The starting design is an antibody Fv modelled against a quercetin dioxygenase-like cupin family protein from Streptosporangiaceae. All structures and binding outcomes here are computed, not measured.

Target sequence: MGDEGEPISFLGRRLPAAFELHVVVVAPGGVHAYDGAEWRDAIVLVEHGVIELVYSAGGGRVCETGDVMWLDGLPVRAMRNTRDEPVVLVAVSRRDADRA

Starting design: VH: EVQLVESGGGLVQPGGSLRLSCAASGFIFAVFSMNWVRQAPGKGLEWVGEIKSKAFGYTTHYAESVKGRFTISRDDSKNSLYLQMNSLKTEDTAVYYCARLVKDTGIISDENFREDPWGQGTTVTVSS VL: DIVMTQTPLSLSVTPGQPASISCKSSQSLVDEYGYNLLNWVLQKPGQSPQRLIYEASNRDSGVPDRFSGSGSGTDFTLKISRVEAEDVGVYYCMQDLNLYTFGQGTKLEIK

The predicted pose of the binder on its target:
């Protein structure tokens, strides 16, 4: 549970044991291929940096630090970091919701 | 490879000042709270203070023994942590370590974000 | 302030035998989610400290399974099932419920 008036961040906060955090780092200039299973049933936060979602049909969307996303089922082929600093994405999901 | 390297230690007279640095590499420094921990000769570990990440407003906290005399700062663009020590006392003589001290590691699935790295330490001697 | 008290302060063990270290806190280390916020840290001779156990019972990556942590609330124990020569050093408990506080340390030696 986050405290009102503080920035949203999952790194460094206590969460109930029912949750799991998966961390993805995209190096400066790097590209992370989209894998739907990686983001299934997860709320995704941009913890640090700026990331571009690259759509399968072309075009994209820029997401900044503090943006909260649901990436499951999106027509995204890749996530691109065009900036000089790393991007840190945190995906939060329920442990008991792990599906084969 | 995750590394923390302290520098800036030395000999200083009581009442003097000294600035310690800690260079971080191998991890995303900007997303972690960082800490200073010291160890006086022949004694145990003593937490000195912390500085939180930008997401938590760079908030600082200090042990009572150093409050008002020590200031922790960071420069995320240089992956660096600093300790400004003023009004030094002989009881501040110690090896100073920087450390990450990650909390709530039981819910993080990625081992690189559960690590609790410590530096090698830098020695501060306060004597006349 | 949370006070951490370790016993014993010094422990001499024959190789291959078990060792046990107790840590008691002046107040409960249980947070709002039921986690016991107690860590065990080892400082080997001439080395920097390293964490062995977090949240009372979870081993860090690379820590041998002969190390185990247990306990809850105010009473915690670190056990080494079979002490090896490489286990020598000073063991600290550390609470991280409210800032950070270390115990006095327990020096483990081989006899």
């Amino acid at each position: 549970m986050g405290d009102e008036g503080e920035p949203i961040s999952f790194l460094g906060r206590r969460l109930p044991a029912a949750f799991e955090l998966h961390v993805v780092v995209v190096a400066p200039g790097g590209v992370h291929a989209y894998d739907g299973a990686e983001w299934r049933d997860a709320i995704v936060l941009v913890e640090h940096g700026v990331i571009e979602l690259v759509y399968s049909a072309g075009g994209g969307r820029v997401c900044e630090t503090g943006d909260v996303m649901w990436l499951d089922g999106l027509p995204v082929r890749a996530m691109r970091n065009t900036r000089d600093e790393p991007v840190v994405l945190v995906a939060v999901s329920r442990r008991d919701a792990d599906r084969a | 490879e995750v590394q923390l390297v302290e520098s800036g230690g030395g000999l200083v007279q009581p009442g003097g000042s000294l600035r310690l640095s800690c260079a971080a590499s191998g991890f995303i420094f900007a997303v972690f709270s960082m800490n200073w921990v010291r160890q006086a000769p022949g004694k145990g570990l003593e937490w000195v203070g912390e500085i939180k990440s930008k997401a938590f407003g760079y908030t600082t906290h200090y042990a009572e023994s150093v409050k008002g005399r020590f200031t922790i700062s960071r420069d995320d663009s240089k992956n660096s942590l600093y300790l400004q020590m003023n009004s030094l006392k002989t009881e501040d003589t110690a090896v100073y370590y920087c450390a990450r001290l990650v909390k709530d590691t039981g819910i993080i699935s990625d081992e690189n974000f559960r690590e609790d790295p410590w530096g090698q330490g830098t020695t501060v001697t306060v004597s006349s | 302030d949370i006070v951490m008290t370790q016993t014993p302060l010094s422990l001499s063990v024959t190789p291959g035998q078990p060792a046990s270290i107790s840590c008691k806190s002046s107040q409960s280390l249980v947070d709002e989610y039921g986690y016991n916020l107690l860590n065990w840290v080892l400082q080997k001779p001439g080395q920097s400290p390293q964490r062995l156990i977090y949240e009372a019972s979870n081993r860090d990556s690379g820590v041998p399974d002969r190390f185990s942590g247990s306990g809850s609330g105010t009473d915690f124990t670190l056990k080494i099932s079979r002490v090896e020569a490489e286990d020598v050093g000073v063991y600290y408990c550390m609470q991280d419920l409210n800032l950070y506080t270390f115990g006095q340390g327990t020096k483990l030696e081989i006899k």

Numbering runs sequentially along each chain. Heavy-chain Ile28 and Val31 in CDR-H1, with Phe113 in CDR-H3, cover a hydrophobic patch formed by target Leu11, Val23, Val25, Pro86 and Val88. CDR-H3 also pairs its backbone with a target strand at Leu21, while heavy-chain Phe56 rests on target Ser9 and Arg13. The light chain holds the target loop from Arg14 to Ala17, mostly through CDR-L1.

## Variant 1

The heavy-chain Phe113Met + light-chain Tyr35Phe + light-chain Asp96Ser variant should bind less tightly than the starting design. Met113 keeps target Leu11 and Val23 but loses Val25 and Val88. Phe35 still meets target Ala17 but lacks the hydroxyl that hydrogen-bonds to the Leu15 and Ala17 backbone. In CDR-L3, Ser96 gives up a backbone hydrogen bond to target Arg14. Any of these losses could outweigh heavy-chain Asp104's new contact with target Gly12.

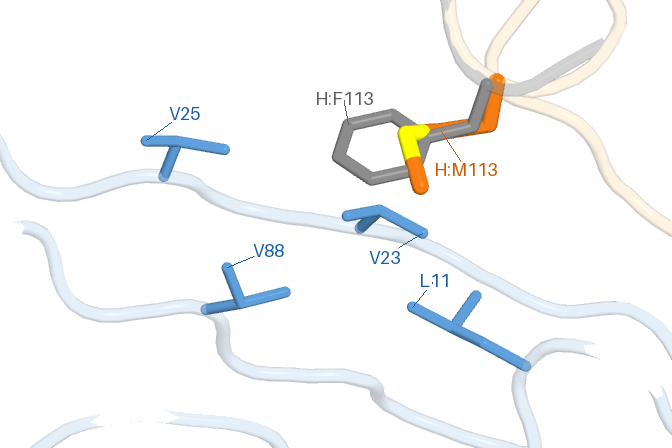
Heavy-chain Phe113Met, with the old side chain gray, the new one orange, and target Leu11, Val23, Val25 and Val88 blue. These views use one predicted model apiece and draw its polar contacts as dashes; a bond that most other predictions lack is treated as absent in the text.

## Variant 2

Note on heavy-chain Ile28Tyr: it greatly weakens predicted affinity. Ile28 fits against target Val25, Pro86 and Val88, where a long aromatic side chain with a polar tip may lack room. The variant cannot be placed reliably, so this inference rests on the old contacts.

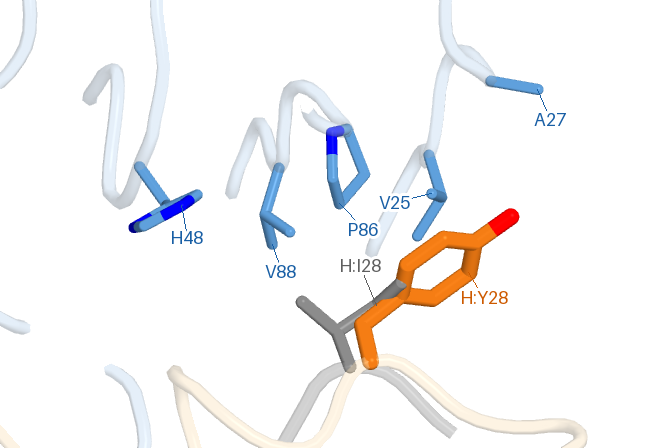
Heavy-chain Ile28Tyr with target Val25, His48, Pro86 and Val88.

## Variant 3

Heavy-chain Asp110Ser has essentially no effect on modelled binding. Both residues lie against target Val23 at this CDR-H3 position, and serine adds a hydrogen bond to its backbone. Aspartate's charge appears dispensable, and the starting design remains the best design so far.

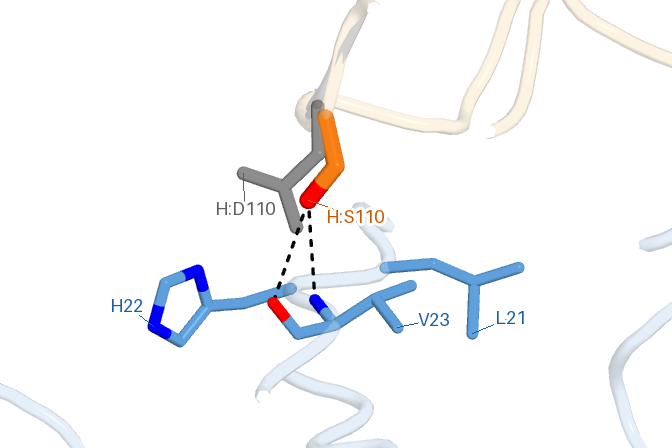
Heavy-chain Asp110Ser with target Leu21, His22 and Val23.

## Variant 4

In predicted binding, the heavy-chain Asp110Glu variant outperforms the best design so far. Glu110 keeps the contact with target Val23, hydrogen-bonds to its backbone, and both touches and hydrogen-bonds to His22. Serine makes the Val23 bond without benefit, so glutamate's longer reach to His22 is the likelier cause. Heavy-chain Phe113 slips off target Val88. Glu110 is carried forward.

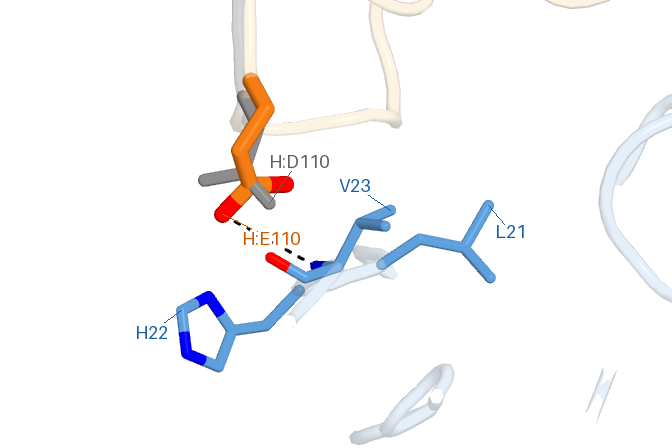
Heavy-chain Asp110Glu with target Leu21, His22 and Val23.

## Variant 5

Computed affinity after heavy-chain Phe113Leu stands far below that of the best design so far. The phenyl ring spans target Leu11, Val23 and Val25. Leucine is also hydrophobic but may be too small to cover them, though no dependable structure is available to check.

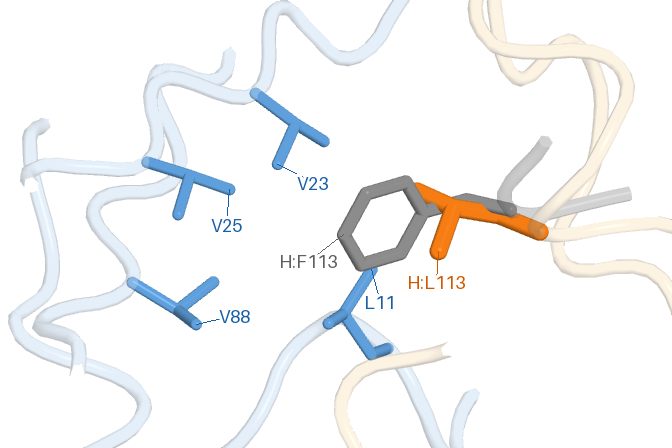
Heavy-chain Phe113Leu with target Leu11, Val23, Val25 and Val88.

## Variant 6

For heavy-chain Val31Ala, we'd expect binding to be much weaker than that of the best design so far. Val31 nestles among target Leu11, His48 and Val88, and trimming its branches probably leaves a gap. How the variant sits is uncertain.

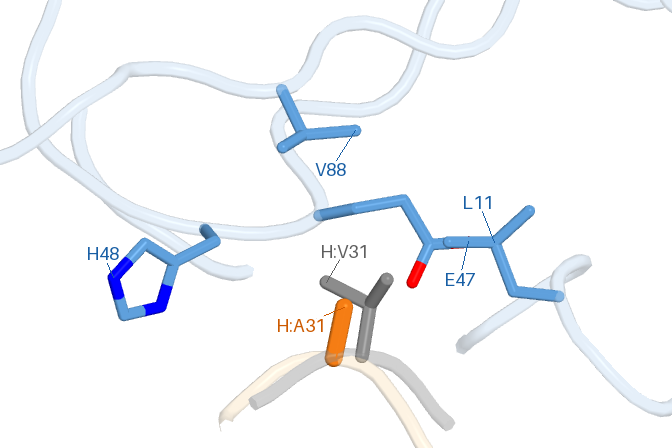
Heavy-chain Val31Ala with target Leu11, Glu47, His48 and Val88.

## Variant 7

The heavy-chain Ser109Trp + heavy-chain Glu110Ser + light-chain Tyr33Trp variant should bind far less tightly than the best design so far. Trp109 trades hydrogen bonds with the target Leu21 backbone for contact with Leu11 and Val23, and Ser110 loses target His22. Backbone pairing with Leu21 moves from heavy-chain Ile107 to Ile108. Trp33 retains target Arg14, Leu15 and Pro16. A disturbed CDR-H3 is a plausible cause, but the mutations cannot be separated.

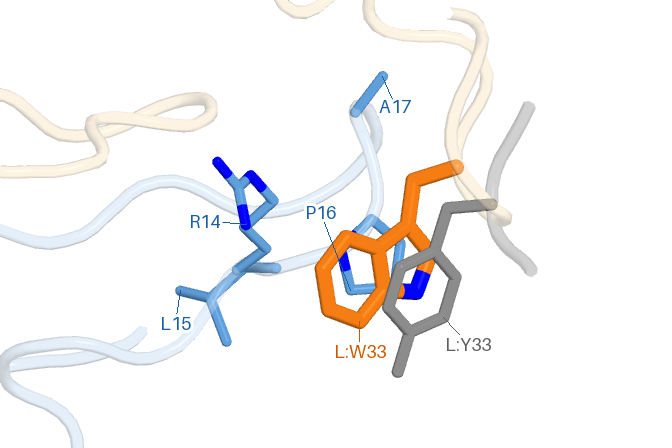
Light-chain Tyr33Trp with target Arg14, Leu15, Pro16 and Ala17.

## Variant 8

Note on heavy-chain Phe113Gln: it sharply weakens predicted affinity. A polar amide replaces the ring lying on target Leu11, Val23 and Val25, whose side chains offer it no hydrogen-bond partner. That mismatch is a likely cost, although the variant's placement is unresolved.

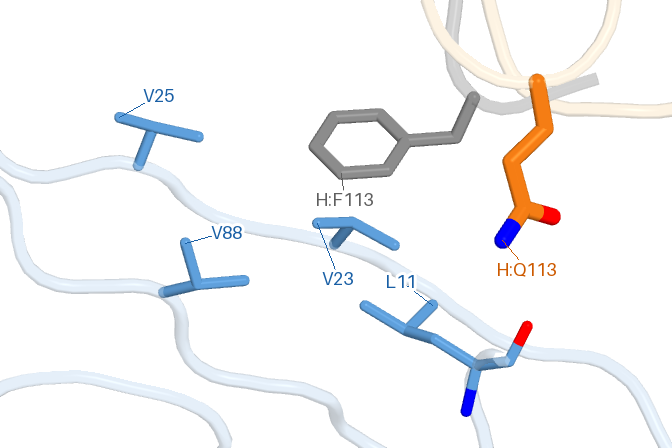
Heavy-chain Phe113Gln, laid onto the earlier design's pose, with target Leu11, Val23, Val25 and Val88.

## Variant 9

Heavy-chain Ala55Leu + heavy-chain Asp104Tyr + light-chain Leu37Asn leaves modelled binding about the same. In CDR-H2, Leu55 reaches target Ser9, Glu47 and Thr65, whereas alanine only grazes the surface. In CDR-H3, Tyr104 replaces a residue with no lasting contact and hydrogen-bonds through its backbone to target Arg14. Asn37 swaps packing against that arginine for a hydrogen bond. CDR-H3 meanwhile loses contacts with target Leu15 and Leu21, so gains and losses may cancel. The variant is set aside.

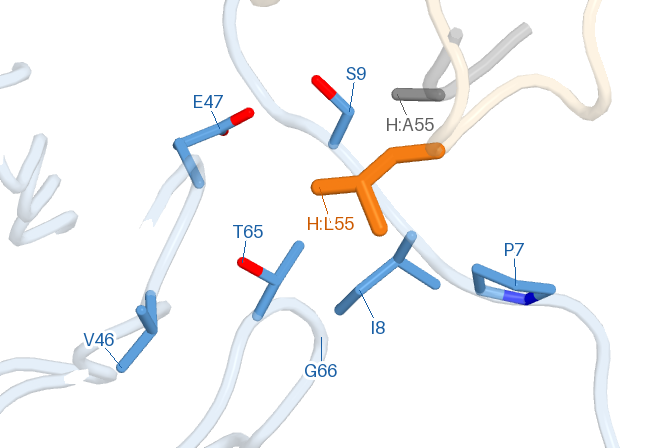
Heavy-chain Ala55Leu with target Pro7, Ser9, Glu47 and Thr65.

## Variant 10

The heavy-chain Phe56Asp variant's predicted binding parallels that of the best design so far. The CDR-H2 ring's contacts with target Ser9, Gly12 and Arg13 give way to a salt bridge with Arg13, and CDR-H3 rearranges its pairing with target Leu21. Charge pairing may roughly repay the lost packing. Phe56 stays.

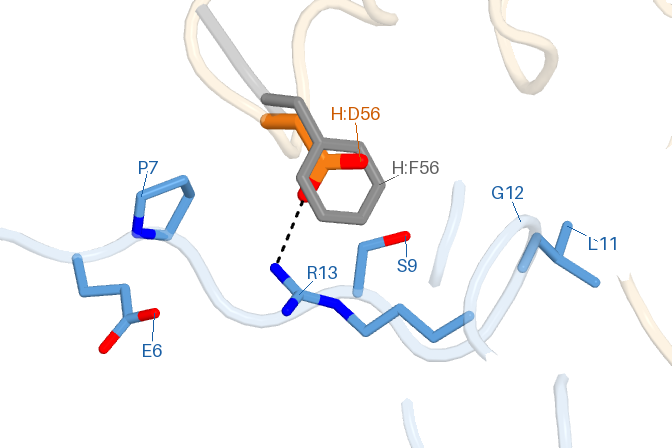
Heavy-chain Phe56Asp with target Ser9, Gly12 and Arg13.

## Variant 11

Computed affinity after light-chain Leu37Tyr stands far below that of the best design so far. Both side chains lie against target Arg14 from CDR-L1, and the only loss is heavy-chain Phe56's contact with target Gly12. The contacts do not explain so large a drop, though the ring may crowd the arginine.

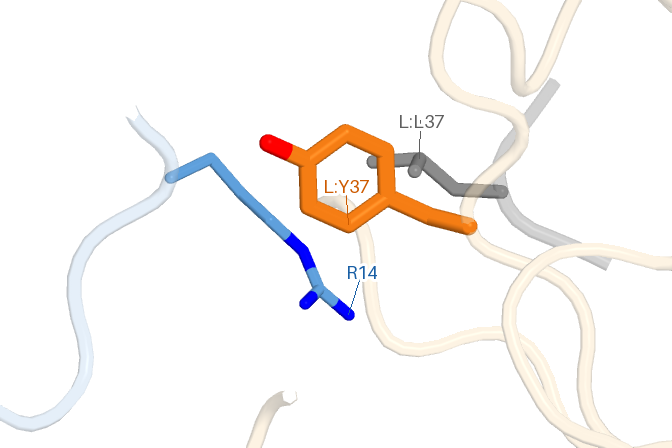
Light-chain Leu37Tyr with target Arg14.

## Variant 12

For heavy-chain Ala55Ser + heavy-chain Asp104Asn + light-chain Tyr33Phe, we'd expect binding to be stronger than that of the best design so far. Unlike the unengaged aspartate, Asn104 hydrogen-bonds to the target Arg13 backbone and leans on Arg14, perhaps because an amide can donate hydrogen bonds as well as accept them. Ser55 stays peripheral, Phe33 keeps target Arg14, Leu15 and Pro16, and heavy-chain Ile108 leaves target Leu21. Asn104 changes most visibly but is not tested alone. All three mutations are carried forward.

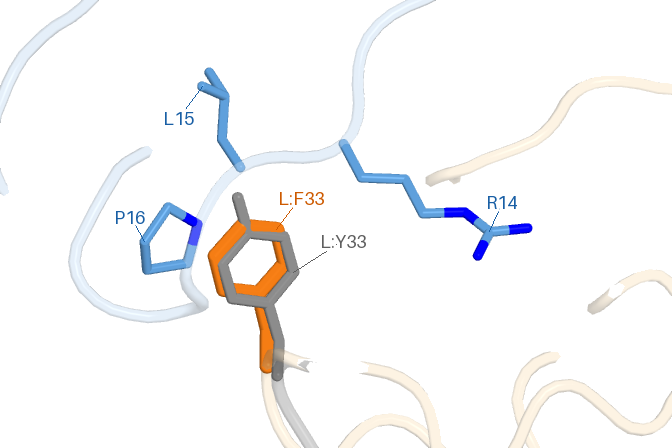
Light-chain Tyr33Phe with target Arg14, Leu15 and Pro16.

## Variant 13

The heavy-chain Phe56Tyr + light-chain Phe33Tyr variant should bind more tightly than the best design so far. Tyr56 keeps target Ser9, leaves Gly12 and gains a hydrogen bond to the Leu11 backbone, presumably through its hydroxyl. Light-chain position 33 returns to tyrosine with its contacts unchanged. The new bond may explain the gain, but either mutation could contribute, and both are kept.

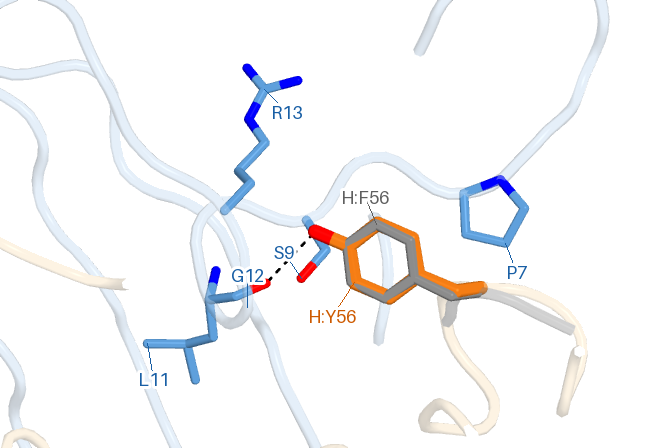
Heavy-chain Phe56Tyr with target Ser9, Leu11, Gly12 and Arg13.

## Variant 14

Note on heavy-chain Gly106Lys + heavy-chain Phe113Leu: the pair weakens predicted affinity. Lys106 preserves CDR-H3 backbone pairing with target Leu21 and adds contact with Leu15, but brings a positive charge near target Arg95. Heavy-chain Lys103 likewise ends up near target Arg14. Where Phe113 covers target Leu11, Val23, Val25 and, by now, Val88 again, leucine holds only Val23. Heavy-chain Tyr56 also loses its hydrogen bond. The reduced coverage fits the earlier Phe113Leu result, while lysine's own effect is unclear.

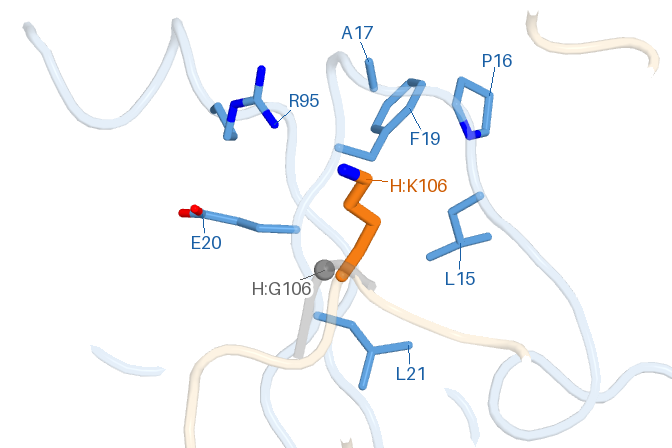
Heavy-chain Gly106Lys with target Leu15, Leu21 and Arg95.

## Variant 15

Heavy-chain Tyr56Asn + heavy-chain Glu110Leu weakens modelled binding. The shorter Asn56 only skims the target, losing the ring's packing on Ser9 and the bond to the Leu11 backbone. Glu110 by this stage simply rests on target Val23, as does leucine. The contacts point toward position 56 without isolating it.

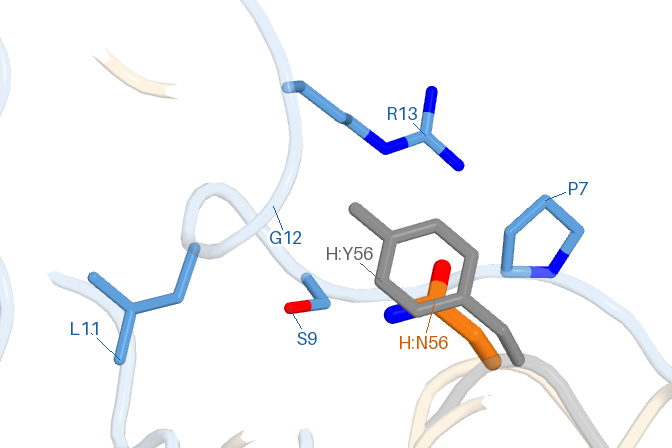
Heavy-chain Tyr56Asn with target Pro7, Ser9, Leu11 and Arg13.

## Variant 16

The heavy-chain Ser55Ala variant's predicted binding roughly matches that of the best design so far. Both residues merely brush target Pro7 and Ser9, with serine also near Glu47. This suggests that Ala55Ser contributes little to the gain in variant 12. Ser55 is retained.

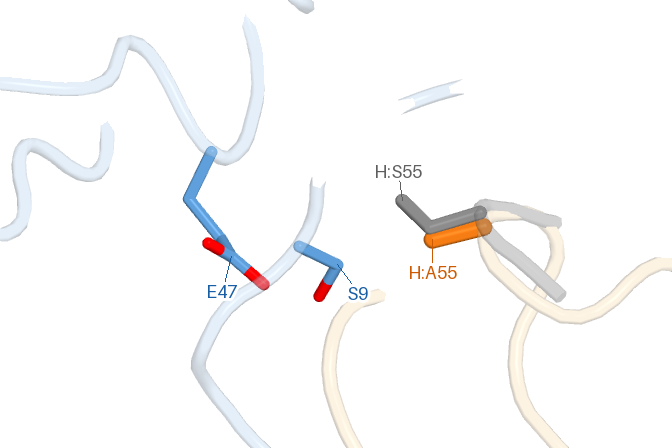
Heavy-chain Ser55Ala with target Ser9 and Glu47.

## The final design

The overall best is variant 13, predicted to bind far better than the start, with a confidently modelled interface. It carries heavy-chain Ala55Ser + Phe56Tyr + Asp104Asn + Asp110Glu and the original light chain.

Final design: VH: EVQLVESGGGLVQPGGSLRLSCAASGFIFAVFSMNWVRQAPGKGLEWVGEIKSKSYGYTTHYAESVKGRFTISRDDSKNSLYLQMNSLKTEDTAVYYCARLVKNTGIISEENFREDPWGQGTTVTVSS VL: DIVMTQTPLSLSVTPGQPASISCKSSQSLVDEYGYNLLNWVLQKPGQSPQRLIYEASNRDSGVPDRFSGSGSGTDFTLKISRVEAEDVGVYYCMQDLNLYTFGQGTKLEIK

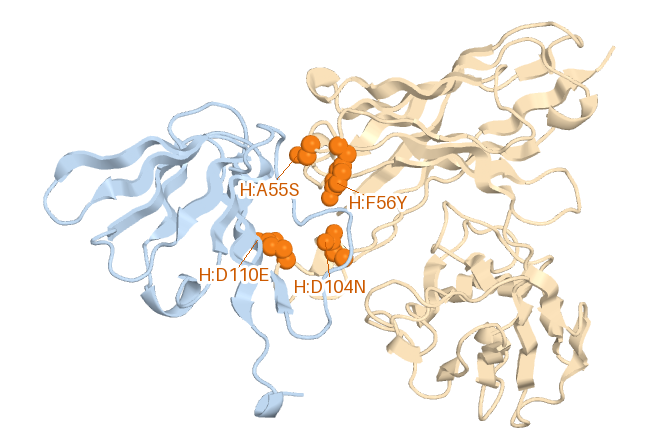
The whole final complex, with the target pale blue, the binder pale orange and side chains that differ from the start as orange spheres.

## What this target wants

The predictions favor closely fitted nonpolar side chains on the target's hydrophobic patch: branched Ile28 and Val31 and aromatic Phe113 on the heavy chain.

Around that patch, they favor hydrogen bonds to the target backbone. In the final model, heavy-chain Tyr56 bonds to target Leu11, heavy-chain Asn104 to target Phe10, Gly12 and Arg13, and heavy-chain Gly106 and Ile108 to target Leu21. Glutamate is preferred over aspartate at heavy-chain position 110, although the small, polar Ser109 beside it ends up making the bonds to target His22 and Val23.

On the light chain, the favored design lays the rings of Tyr33 and Tyr35 along the target's Arg14 to Ala17 loop, with Tyr35 bonding to its backbone. Light-chain Leu37 flanks target Arg14, and light-chain Glu55 and Asp96 form salt bridges with it.

Heavy-chain position 55 appears tolerant. The predictions argue most clearly against tyrosine at heavy-chain position 28 or light-chain position 37, shrinking heavy-chain Val31, and replacing the ring of heavy-chain Phe113 with an aliphatic or polar side chain.